# Nanobody variants at a helical site on a Tsi6 domain-containing protein

A proline set within a helix, next to a glycine, is the most distinctive residue of this site on a Tsi6 domain-containing protein from Myxococcota. The surrounding surface is largely helical and mixes nonpolar and charged side chains. All structures and binding effects described here are predicted by computation, not measured.

Target sequence: MTDALSVQSKGQWYLLLEDARRRTDEKLAFDPDRTMLKVIRAQLDFMEQCTKGGRNPTKDETDRITLGPIAVKNLEEEDPEYADWLKELDYTFCVTWKTLP

Starting nanobody: QVQLVESGGGLVQAGGSLRLSCAASGSIQKIYSMGWYRQAPGKQRELVAAIFIFGITDYADSVKGRFTISRGNAKNTVYLQMNSLSVEDTAVYYCAAVVFSRGGSGSYGGAYQYWGQGTQVTVSS

Here is the predicted structure of the unmutated complex.
Amino acid sequence: MTDALSVQSKGQWYLLLEDARRRTDEKLAFDPDRTMLKVIRAQLDFMEQCTKGGRNPTKDETDRITLGPIAVKNLEEEDPEYADWLKELDYTFCVTWKTLP
Amino acid sequence: QVQLVESGGGLVQAGGSLRLSCAASGSIQKIYSMGWYRQAPGKQRELVAAIFIFGITDYADSVKGRFTISRGNAKNTVYLQMNSLSVEDTAVYYCAAVVFSRGGSGSYGGAYQYWGQGTQVTVSS
């Protein structure tokens, strides 16, 4: 059993996406040249675009997402809540999206 | 399990230009970044430029405005356009890539860094 956040609907996932975007933008306001944050921000926007209208992302689209690895490598000590959000967004987009109500 | 092949090095006069290329092959599904490092004799290897997923780039201060990293039409190929070269740019240039692999269910696997063999760039005055 995973200990990840329990996203149980596409609606809940989008609320988490907005929380992650807002916190990423806050971090970029304090450190605008941090490349890792720019990469995260681009991936959040990409996932939103891939899922518009309830569309399922393709394999090529899911292969481009690295939020989970970024969080594990860089963010768990710095901001564990933010890291957990990114891991859940990654897992849902890449694995469980099409089964969510 | 990623192989990187560089090309495009050589001898050029100061003020001139070169274009380096690097092609990645093998298990390349999740390349996070590709880039270039250089090492001059007696010096430490230093980052020159990197390109990340979604086209985000980073450059060493010493090359900003002169060098441009880009991704080619062929998948997993990157280029370094080097303009306004000076003798201080003489070095072996190494391609590098960071690749993530996804592990089994719910796992993220590992991060792996790979290096090419290097290509010599020599700038003469």

Numbering is sequential along each chain and follows no antibody scheme. All mutations are in the binder. Each candidate is built from and compared with the current lead, initially the starting nanobody.

## Candidate 1: p.Phe54Asp, p.Phe100Ser, p.Tyr108Trp

With p.Phe54Asp, p.Phe100Ser and p.Tyr108Trp, predicted affinity is far lower. In the current lead, binder Phe54 in CDR2 rests against target Ala42, Gln43, Phe46 and Arg64, while Phe100 and Tyr108 in CDR3 both meet target Pro69. The candidate cannot be placed reliably on the target. Replacing phenyl rings with small polar groups probably removes packing, but the mutations cannot be judged separately.

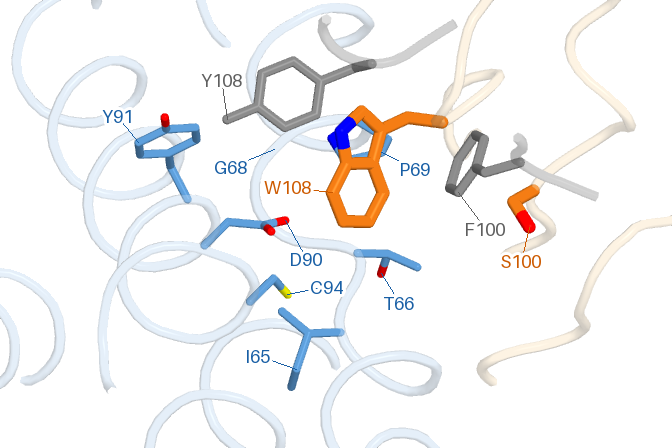
Mutations p.Tyr108Trp and p.Phe100Ser, with old side chains gray, new ones orange, and target residues including Thr66, Pro69 and Asp90 blue. The close-ups each come from a single predicted structure, whose polar contacts are dashed; the text goes by what most predictions agree on, which may be fewer bonds.

## Candidate 2: p.Ile53Val

The mutation p.Ile53Val leaves predicted affinity about the same. Binder Ile53 in CDR2 lies against target Val39, Gln43 and Thr66, whereas valine, one carbon smaller, only grazes Val39 and Gln43. The lost packing appears to matter little here, and the current lead keeps isoleucine.

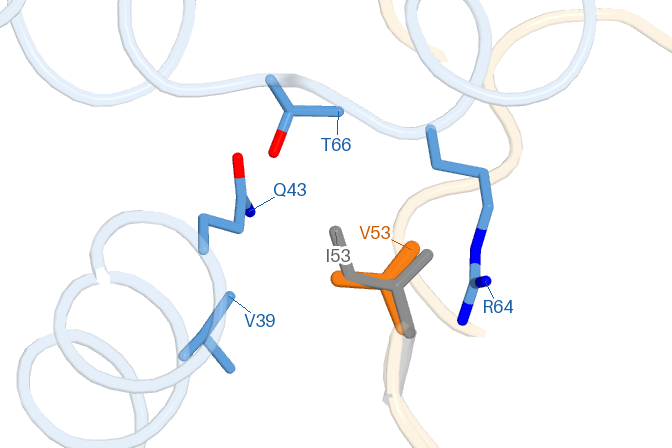
Mutation p.Ile53Val beside target Val39, Gln43, Arg64 and Thr66.

## Candidate 3: p.Tyr32Arg, p.Phe52Val, p.Phe54Met

Together, p.Tyr32Arg, p.Phe52Val and p.Phe54Met are predicted to diminish binding sharply. Binder Tyr32 in CDR1 normally covers target Val39 and Ile70, and binder Phe52 in CDR2 covers target Thr35 and Val39. No dependable complex emerges. Losing these rings along with that of Phe54, and adding charge beside nonpolar residues, is a plausible cause.

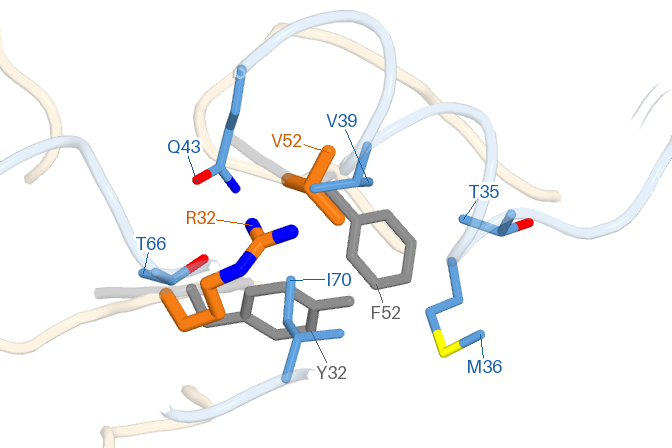
Mutations p.Tyr32Arg and p.Phe52Val, laid onto the earlier pose near target Thr35, Val39 and Ile70.

## Candidate 4: p.Tyr32Phe

The p.Tyr32Phe candidate comes out ahead in the prediction and becomes the current lead. Without its hydroxyl, the ring keeps target Val39 and Ile70 and adds Met36 and Thr66. Binder Phe52 also reaches target Met36, although binder Lys30 loses target Asp63 and a hydrogen bond to the Ile65 backbone. A plain phenyl ring seems to suit this mostly nonpolar patch.

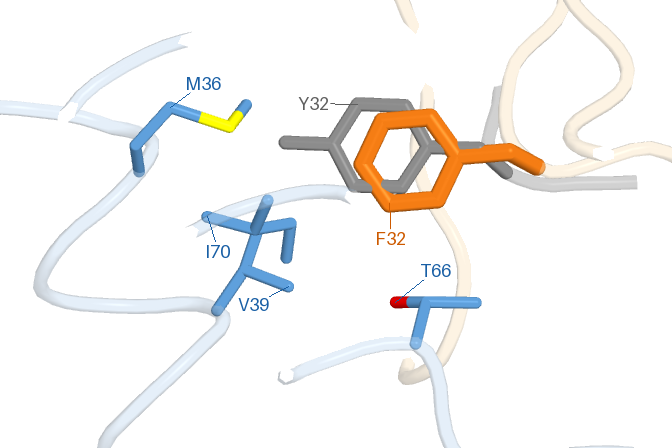
Mutation p.Tyr32Phe among target Met36, Val39, Thr66 and Ile70.

## Candidate 5: p.Phe32Ser, p.Gly106Ile, p.Tyr108Trp

Combining p.Phe32Ser, p.Gly106Ile and p.Tyr108Trp puts the candidate far behind in the prediction. Its placement is uncertain, so the new contacts are unknown. Serine is probably too small for the patch that binder Phe32 covers. In CDR3, Gly106 has no lasting target contact, but isoleucine could restrict the loop, and tryptophan may fit poorly beside target Pro69 and Val72.

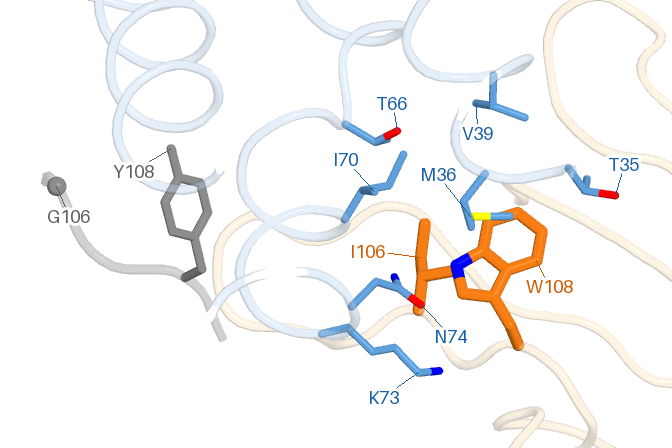
Mutations p.Tyr108Trp and p.Gly106Ile, laid onto the earlier pose with target Ile70, Lys73 and Asn74.

## Candidate 6: p.Ile28Leu, p.Gly109Tyr, p.Gly110Ser

The mutations p.Ile28Leu, p.Gly109Tyr and p.Gly110Ser are jointly predicted to boost binding, and all are carried forward. Where glycine makes no stable contact, binder Tyr109 in CDR3 lies over target Gly68, Pro69 and Val72, while binder Tyr108 gives up Pro69. Aromatic rings fit well against proline and the exposed backbone of glycine. Binder positions 28 and 110 remain off the interface, so Tyr109 is the likeliest contributor, though its effect is not isolated.

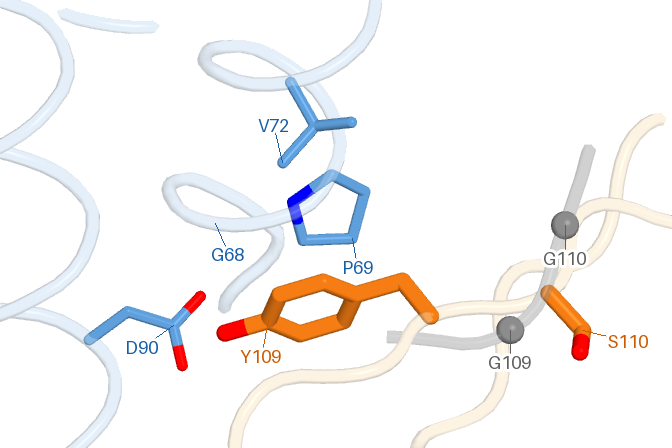
Mutations p.Gly109Tyr and p.Gly110Ser near target Gly68, Pro69, Val72 and Asp90.

## Candidate 7: p.Ile53Ala, p.Thr57Asp, p.Phe100Met

After p.Ile53Ala, p.Thr57Asp and p.Phe100Met, predicted affinity is lower. In CDR2, Ala53 no longer reaches target Val39, and Asp57 loses threonine's faint contact with target Thr35. Binder Met100 meets target Thr66 and Pro69 as phenylalanine does. Thinner CDR2 packing or the exchange of a rigid ring for a flexible chain could be responsible.

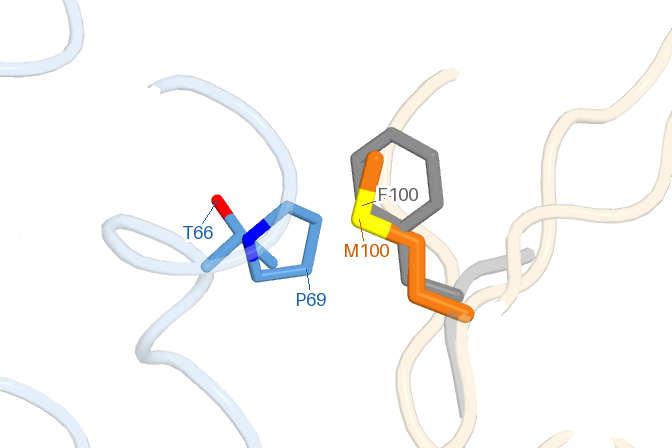
Mutation p.Phe100Met beside target Thr66 and Pro69.

## Candidate 8: p.Phe52Lys, p.Ile56Val, p.Ser107Tyr

The candidate carrying p.Phe52Lys, p.Ile56Val and p.Ser107Tyr comes out far behind in the prediction. In the current lead, binder Phe52 spans target Thr35, Met36 and Val39, binder Ile56 meets target Lys38 and Val39, and binder Ser107 has no regular partner. The new arrangement is unresolved, but a charge and a shortened side chain are probably poor matches for the surface around Val39.

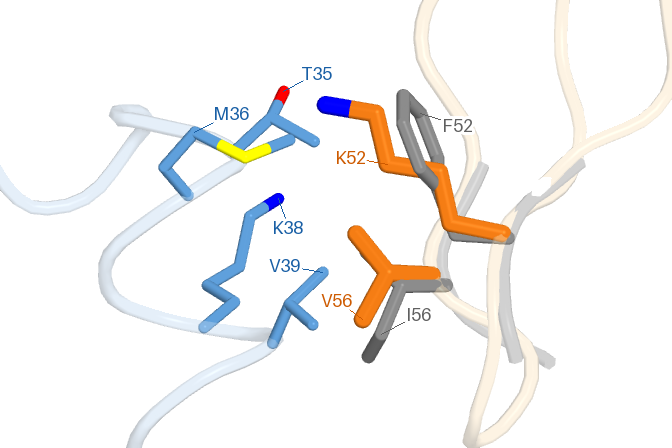
Mutations p.Phe52Lys and p.Ile56Val, laid onto the earlier pose near target Thr35, Met36, Lys38 and Val39.

## Candidate 9: p.Phe32Tyr

On its own, p.Phe32Tyr is predicted to diminish binding. The ring keeps target Thr66 and Ile70 but leaves Met36 and Val39, and binder Phe52 also loses Met36. Binder Lys30 regains its hydrogen bond to the target Ile65 backbone, evidently without compensating. As in candidate 4, the hydroxyl appears unhelpful in this setting.

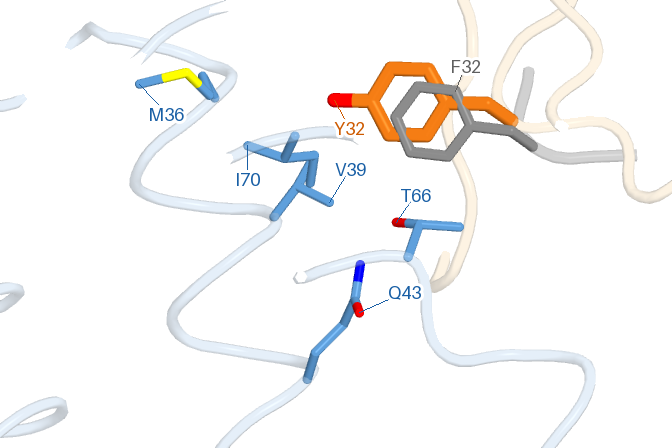
Mutation p.Phe32Tyr among target Met36, Val39, Thr66 and Ile70.

## Candidate 10: p.Phe54His, p.Arg102Lys, p.Tyr109His

Introducing p.Phe54His, p.Arg102Lys and p.Tyr109His gives a much lower predicted affinity and no trustworthy complex. In the current lead, binder Arg102 in CDR3 forms a salt bridge with target Asp90, hydrogen-bonds to the Ile65 backbone and leans on Cys94. Lysine keeps the charge but may not bridge these partners, and histidine offers a smaller, more polar ring at both aromatic positions.

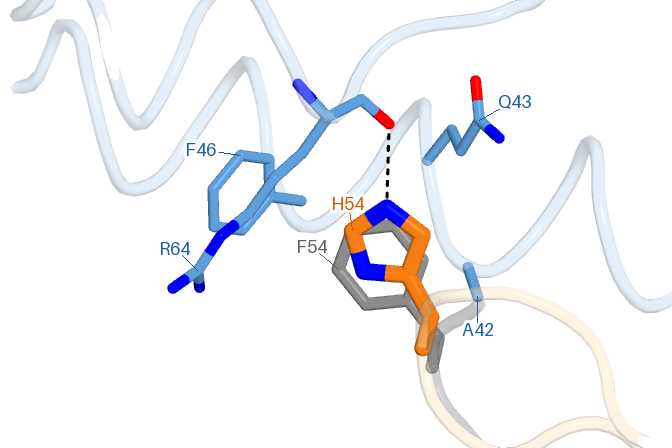
Mutation p.Phe54His beside target Ala42, Gln43, Phe46 and Arg64.

## Candidate 11: p.Gln29Tyr, p.Ile53Tyr, p.Phe54Tyr

The set p.Gln29Tyr, p.Ile53Tyr and p.Phe54Tyr is predicted to diminish binding greatly. Beforehand, binder Gln29 in CDR1 only brushes target Asp63, while binder Ile53 and Phe54 already sit against the target helix bearing Val39 and Phe46. Larger side chains may crowd that helix, although no reliable pose is available to confirm it.

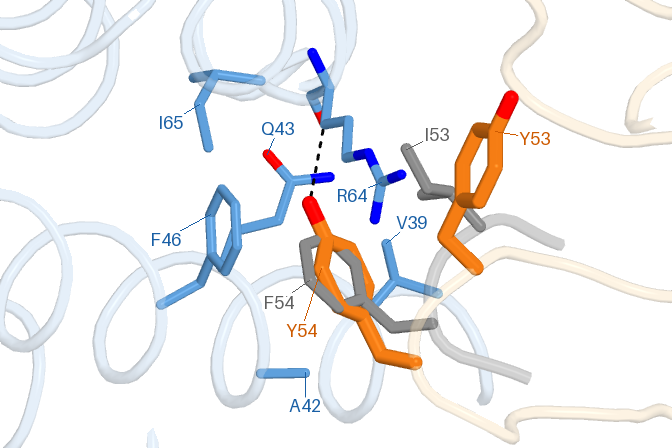
Mutations p.Phe54Tyr and p.Ile53Tyr near target Val39, Gln43, Phe46 and Arg64.

## Candidate 12: p.Phe32Tyr, p.Ile53Val, p.Ala111Leu

With p.Phe32Tyr, p.Ile53Val and p.Ala111Leu, predicted affinity is far higher, and this candidate becomes the current lead. Binder Ala111 in CDR3 scarcely reaches target Lys73, whereas leucine covers Pro69, Val72 and Lys73. Binder Tyr32 leaves the Met36 side of the target for Pro69, Ile70 and Lys73 and hydrogen-bonds to Asn74. Binder position 53 trades target Val39 for Thr66, while binder Gly104 and Tyr109 gain hydrogen bonds to target Tyr91 and the Lys87 backbone, respectively.

Neither p.Phe32Tyr nor p.Ile53Val helps alone in earlier candidates. Leu111 may therefore support a new tyrosine placement in which the hydroxyl has a partner, but the result belongs to the combination.

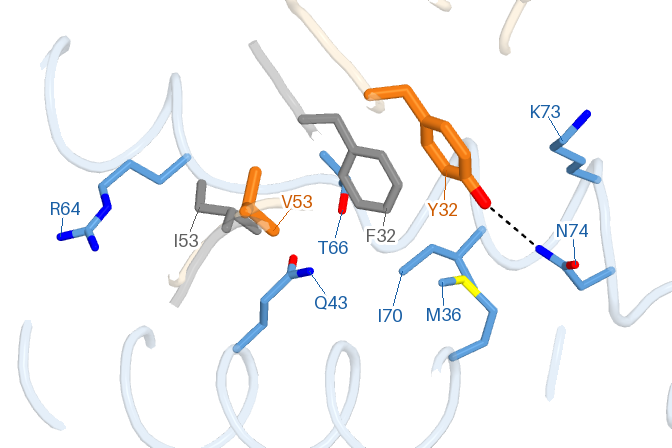
Mutations p.Phe32Tyr and p.Ile53Val with target Met36, Thr66, Ile70, Lys73 and Asn74.

## Candidate 13: p.Phe100Leu, p.Gly106Lys, p.Leu111Val

Making p.Phe100Leu, p.Gly106Lys and p.Leu111Val leaves the candidate far behind in the prediction. Binder Leu100 retains target Thr66 and Pro69, and binder Lys106 adds a salt bridge to target Glu88 and a hydrogen bond to the Leu5 backbone. However, binder Val111 merely skims target Lys73, and binder Tyr32 loses target Pro69, Lys73 and Asn74. New polar contacts at the edge apparently cannot offset these central losses.

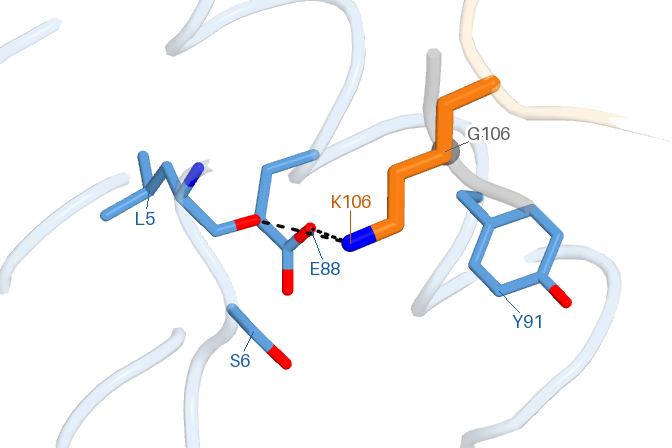
Mutation p.Gly106Lys near target Leu5, Ser6, Glu88 and Tyr91.

## Candidate 14: p.Asp58Thr

The single mutation p.Asp58Thr makes predicted affinity much lower. Binder Asp58 in CDR2 sits against target Thr35, which threonine hardly reaches. Elsewhere, binder Tyr32 loses target Pro69 and Lys73, while binder Lys30 moves from target Lys59 and bonds to the Thr62 backbone. The small local change does not readily explain so large an effect.

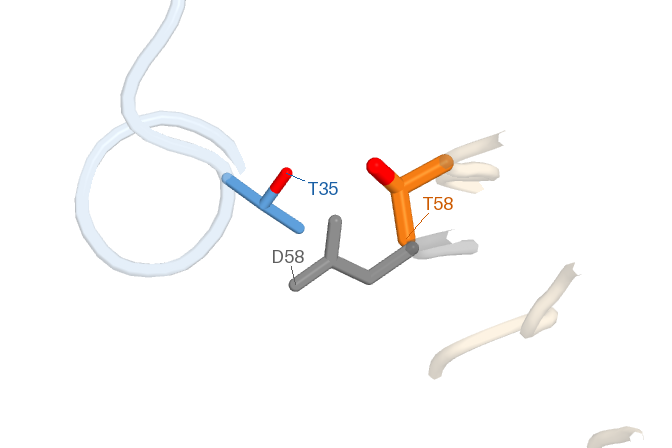
Mutation p.Asp58Thr beside target Thr35.

## Candidate 15: p.Phe54Gln

By itself, p.Phe54Gln is predicted to diminish binding strongly. Glutamine hydrogen-bonds to the target Arg64 backbone but forfeits the ring's packing against Ala42, Gln43, Phe46 and Arg64. Neighbouring binder residues Phe52 and Val53 also lose target Met36 and Thr66, respectively. Phe54 appears to anchor CDR2, consistent with every other candidate that replaces it.

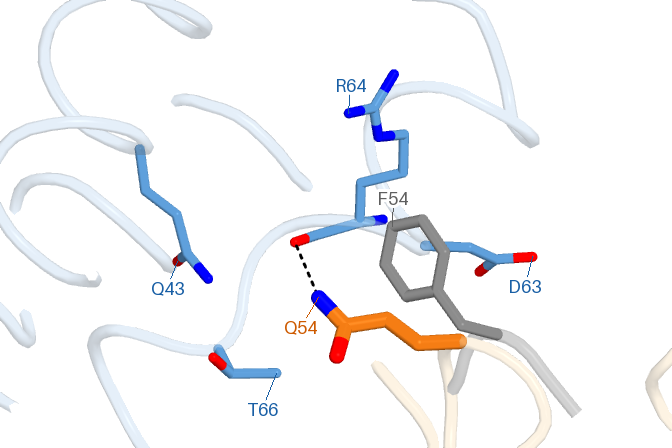
Mutation p.Phe54Gln, with the old binder laid onto the new pose, near target Gln43, Asp63, Arg64 and Thr66.

## Candidate 16: p.Lys30Arg, p.Val53Ile, p.Leu111Asp

The combination of p.Lys30Arg, p.Val53Ile and p.Leu111Asp comes out far behind in the prediction, with the binder shifted on the target. Binder Arg30 bonds to the target Ile65 backbone but lacks lysine's salt bridge to Asp63, and binder Ile53 adds target Val39 and Gln43. Binder Asp111 pairs with target Lys73 but abandons Pro69 and Val72, and binder Tyr32 again loses target Pro69, Lys73 and Asn74. A salt bridge seems a poor substitute for leucine's packing.

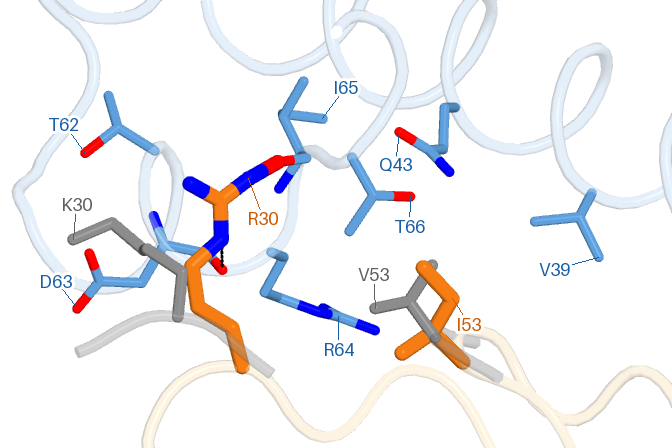
Mutations p.Val53Ile and p.Lys30Arg near target Val39, Gln43, Asp63, Ile65 and Thr66.

## Candidate 17: p.Tyr32Phe, p.Tyr109Phe, p.Ser110Asp

For p.Tyr32Phe, p.Tyr109Phe and p.Ser110Asp, predicted affinity is far lower. Binder Phe32 returns toward target Met36, without the Asn74 hydrogen bond. Binder Phe109 keeps target Gly68, Pro69 and Val72 but loses tyrosine's hydrogen bonds to Asp90 and the Lys87 and Tyr91 backbones. The missing hydroxyls probably matter, although binder Asp110, which like serine lacks a consistent contact, may act indirectly.

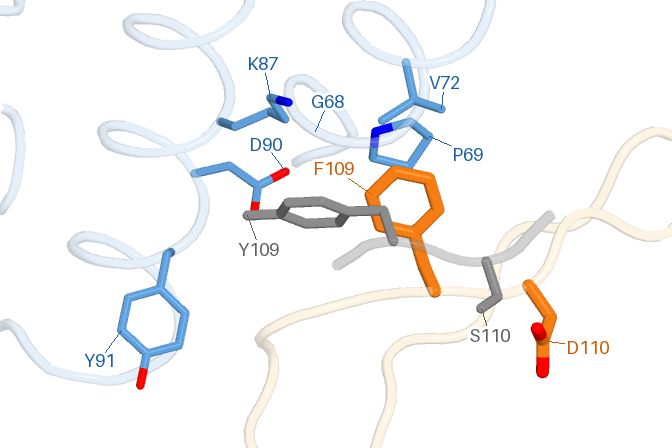
Mutations p.Tyr109Phe and p.Ser110Asp near target Pro69, Lys87, Asp90 and Tyr91.

## Candidate 18: p.Asp58Ala, p.Ser105Gly, p.Leu111Ile

Jointly, p.Asp58Ala, p.Ser105Gly and p.Leu111Ile are predicted to diminish binding greatly. Binder Ala58 keeps only marginal contact with target Thr35, and binder Gly105 loses serine's light touch on target Tyr91. Binder Ile111 holds target Lys73 but not Pro69 or Val72, suggesting that branching nearer the backbone fits less well. Binder Tyr32 also loses target Pro69, and binder Lys30 its salt bridge to target Asp63.

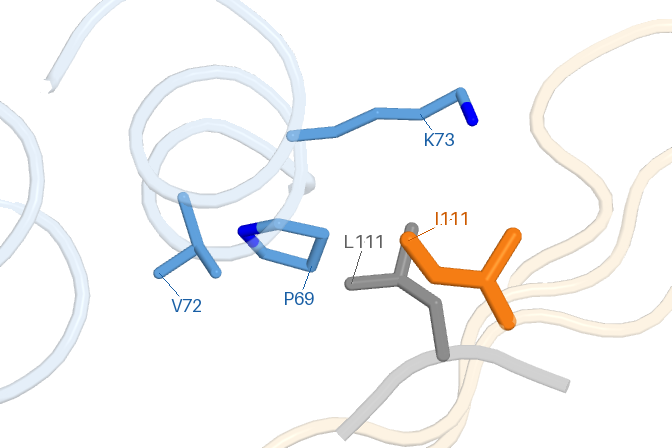
Mutation p.Leu111Ile beside target Pro69, Val72 and Lys73.

## The resulting design

Candidate 12 is the best overall and comes out far ahead of the starting nanobody in the prediction. It differs by p.Ile28Leu, p.Ile53Val, p.Gly109Tyr, p.Gly110Ser and p.Ala111Leu, and its interface is modelled with confidence.

Final sequence: QVQLVESGGGLVQAGGSLRLSCAASGSLQKIYSMGWYRQAPGKQRELVAAIFVFGITDYADSVKGRFTISRGNAKNTVYLQMNSLSVEDTAVYYCAAVVFSRGGSGSYYSLYQYWGQGTQVTVSS

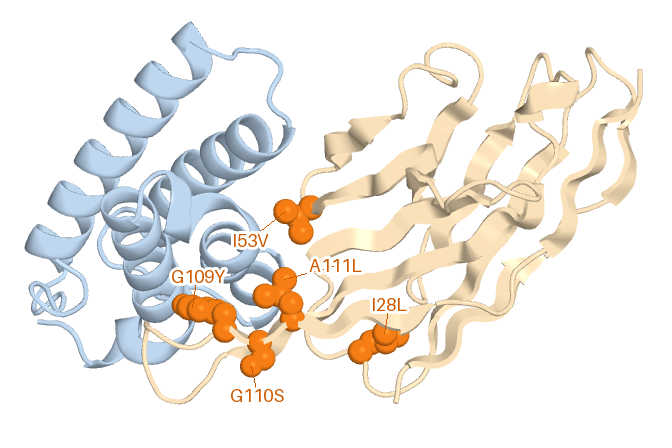
The whole final complex, with the target pale blue, the binder pale orange and side chains that differ from the start as orange spheres.

## What this target wants from a binder

Along the target stretch from Thr35 to Phe46, the predictions favor a largely nonpolar CDR2, with Phe54 against target Phe46 and Phe52 and Ile56 around target Val39. Binder position 53 accepts valine or isoleucine, and position 58 does best with aspartate, for unclear reasons.

Around target Pro69, they favor enclosure by binder Tyr32, Phe100, Tyr109 and Leu111. Tyrosine at position 32 seems preferable only when it can hydrogen-bond to target Asn74; otherwise phenylalanine does better. Binder Tyr109 and Arg102 supply polar partners for target Asp90, as binder Lys30 does for target Asp63.

The predictions disfavor replacing binder Phe54 or Asp58. On the weaker evidence of combined mutations, they also disfavor small or charged residues at the aromatic positions, and valine, isoleucine or aspartate in place of Leu111. Above all, they argue against giving up close nonpolar packing for a new hydrogen bond or salt bridge.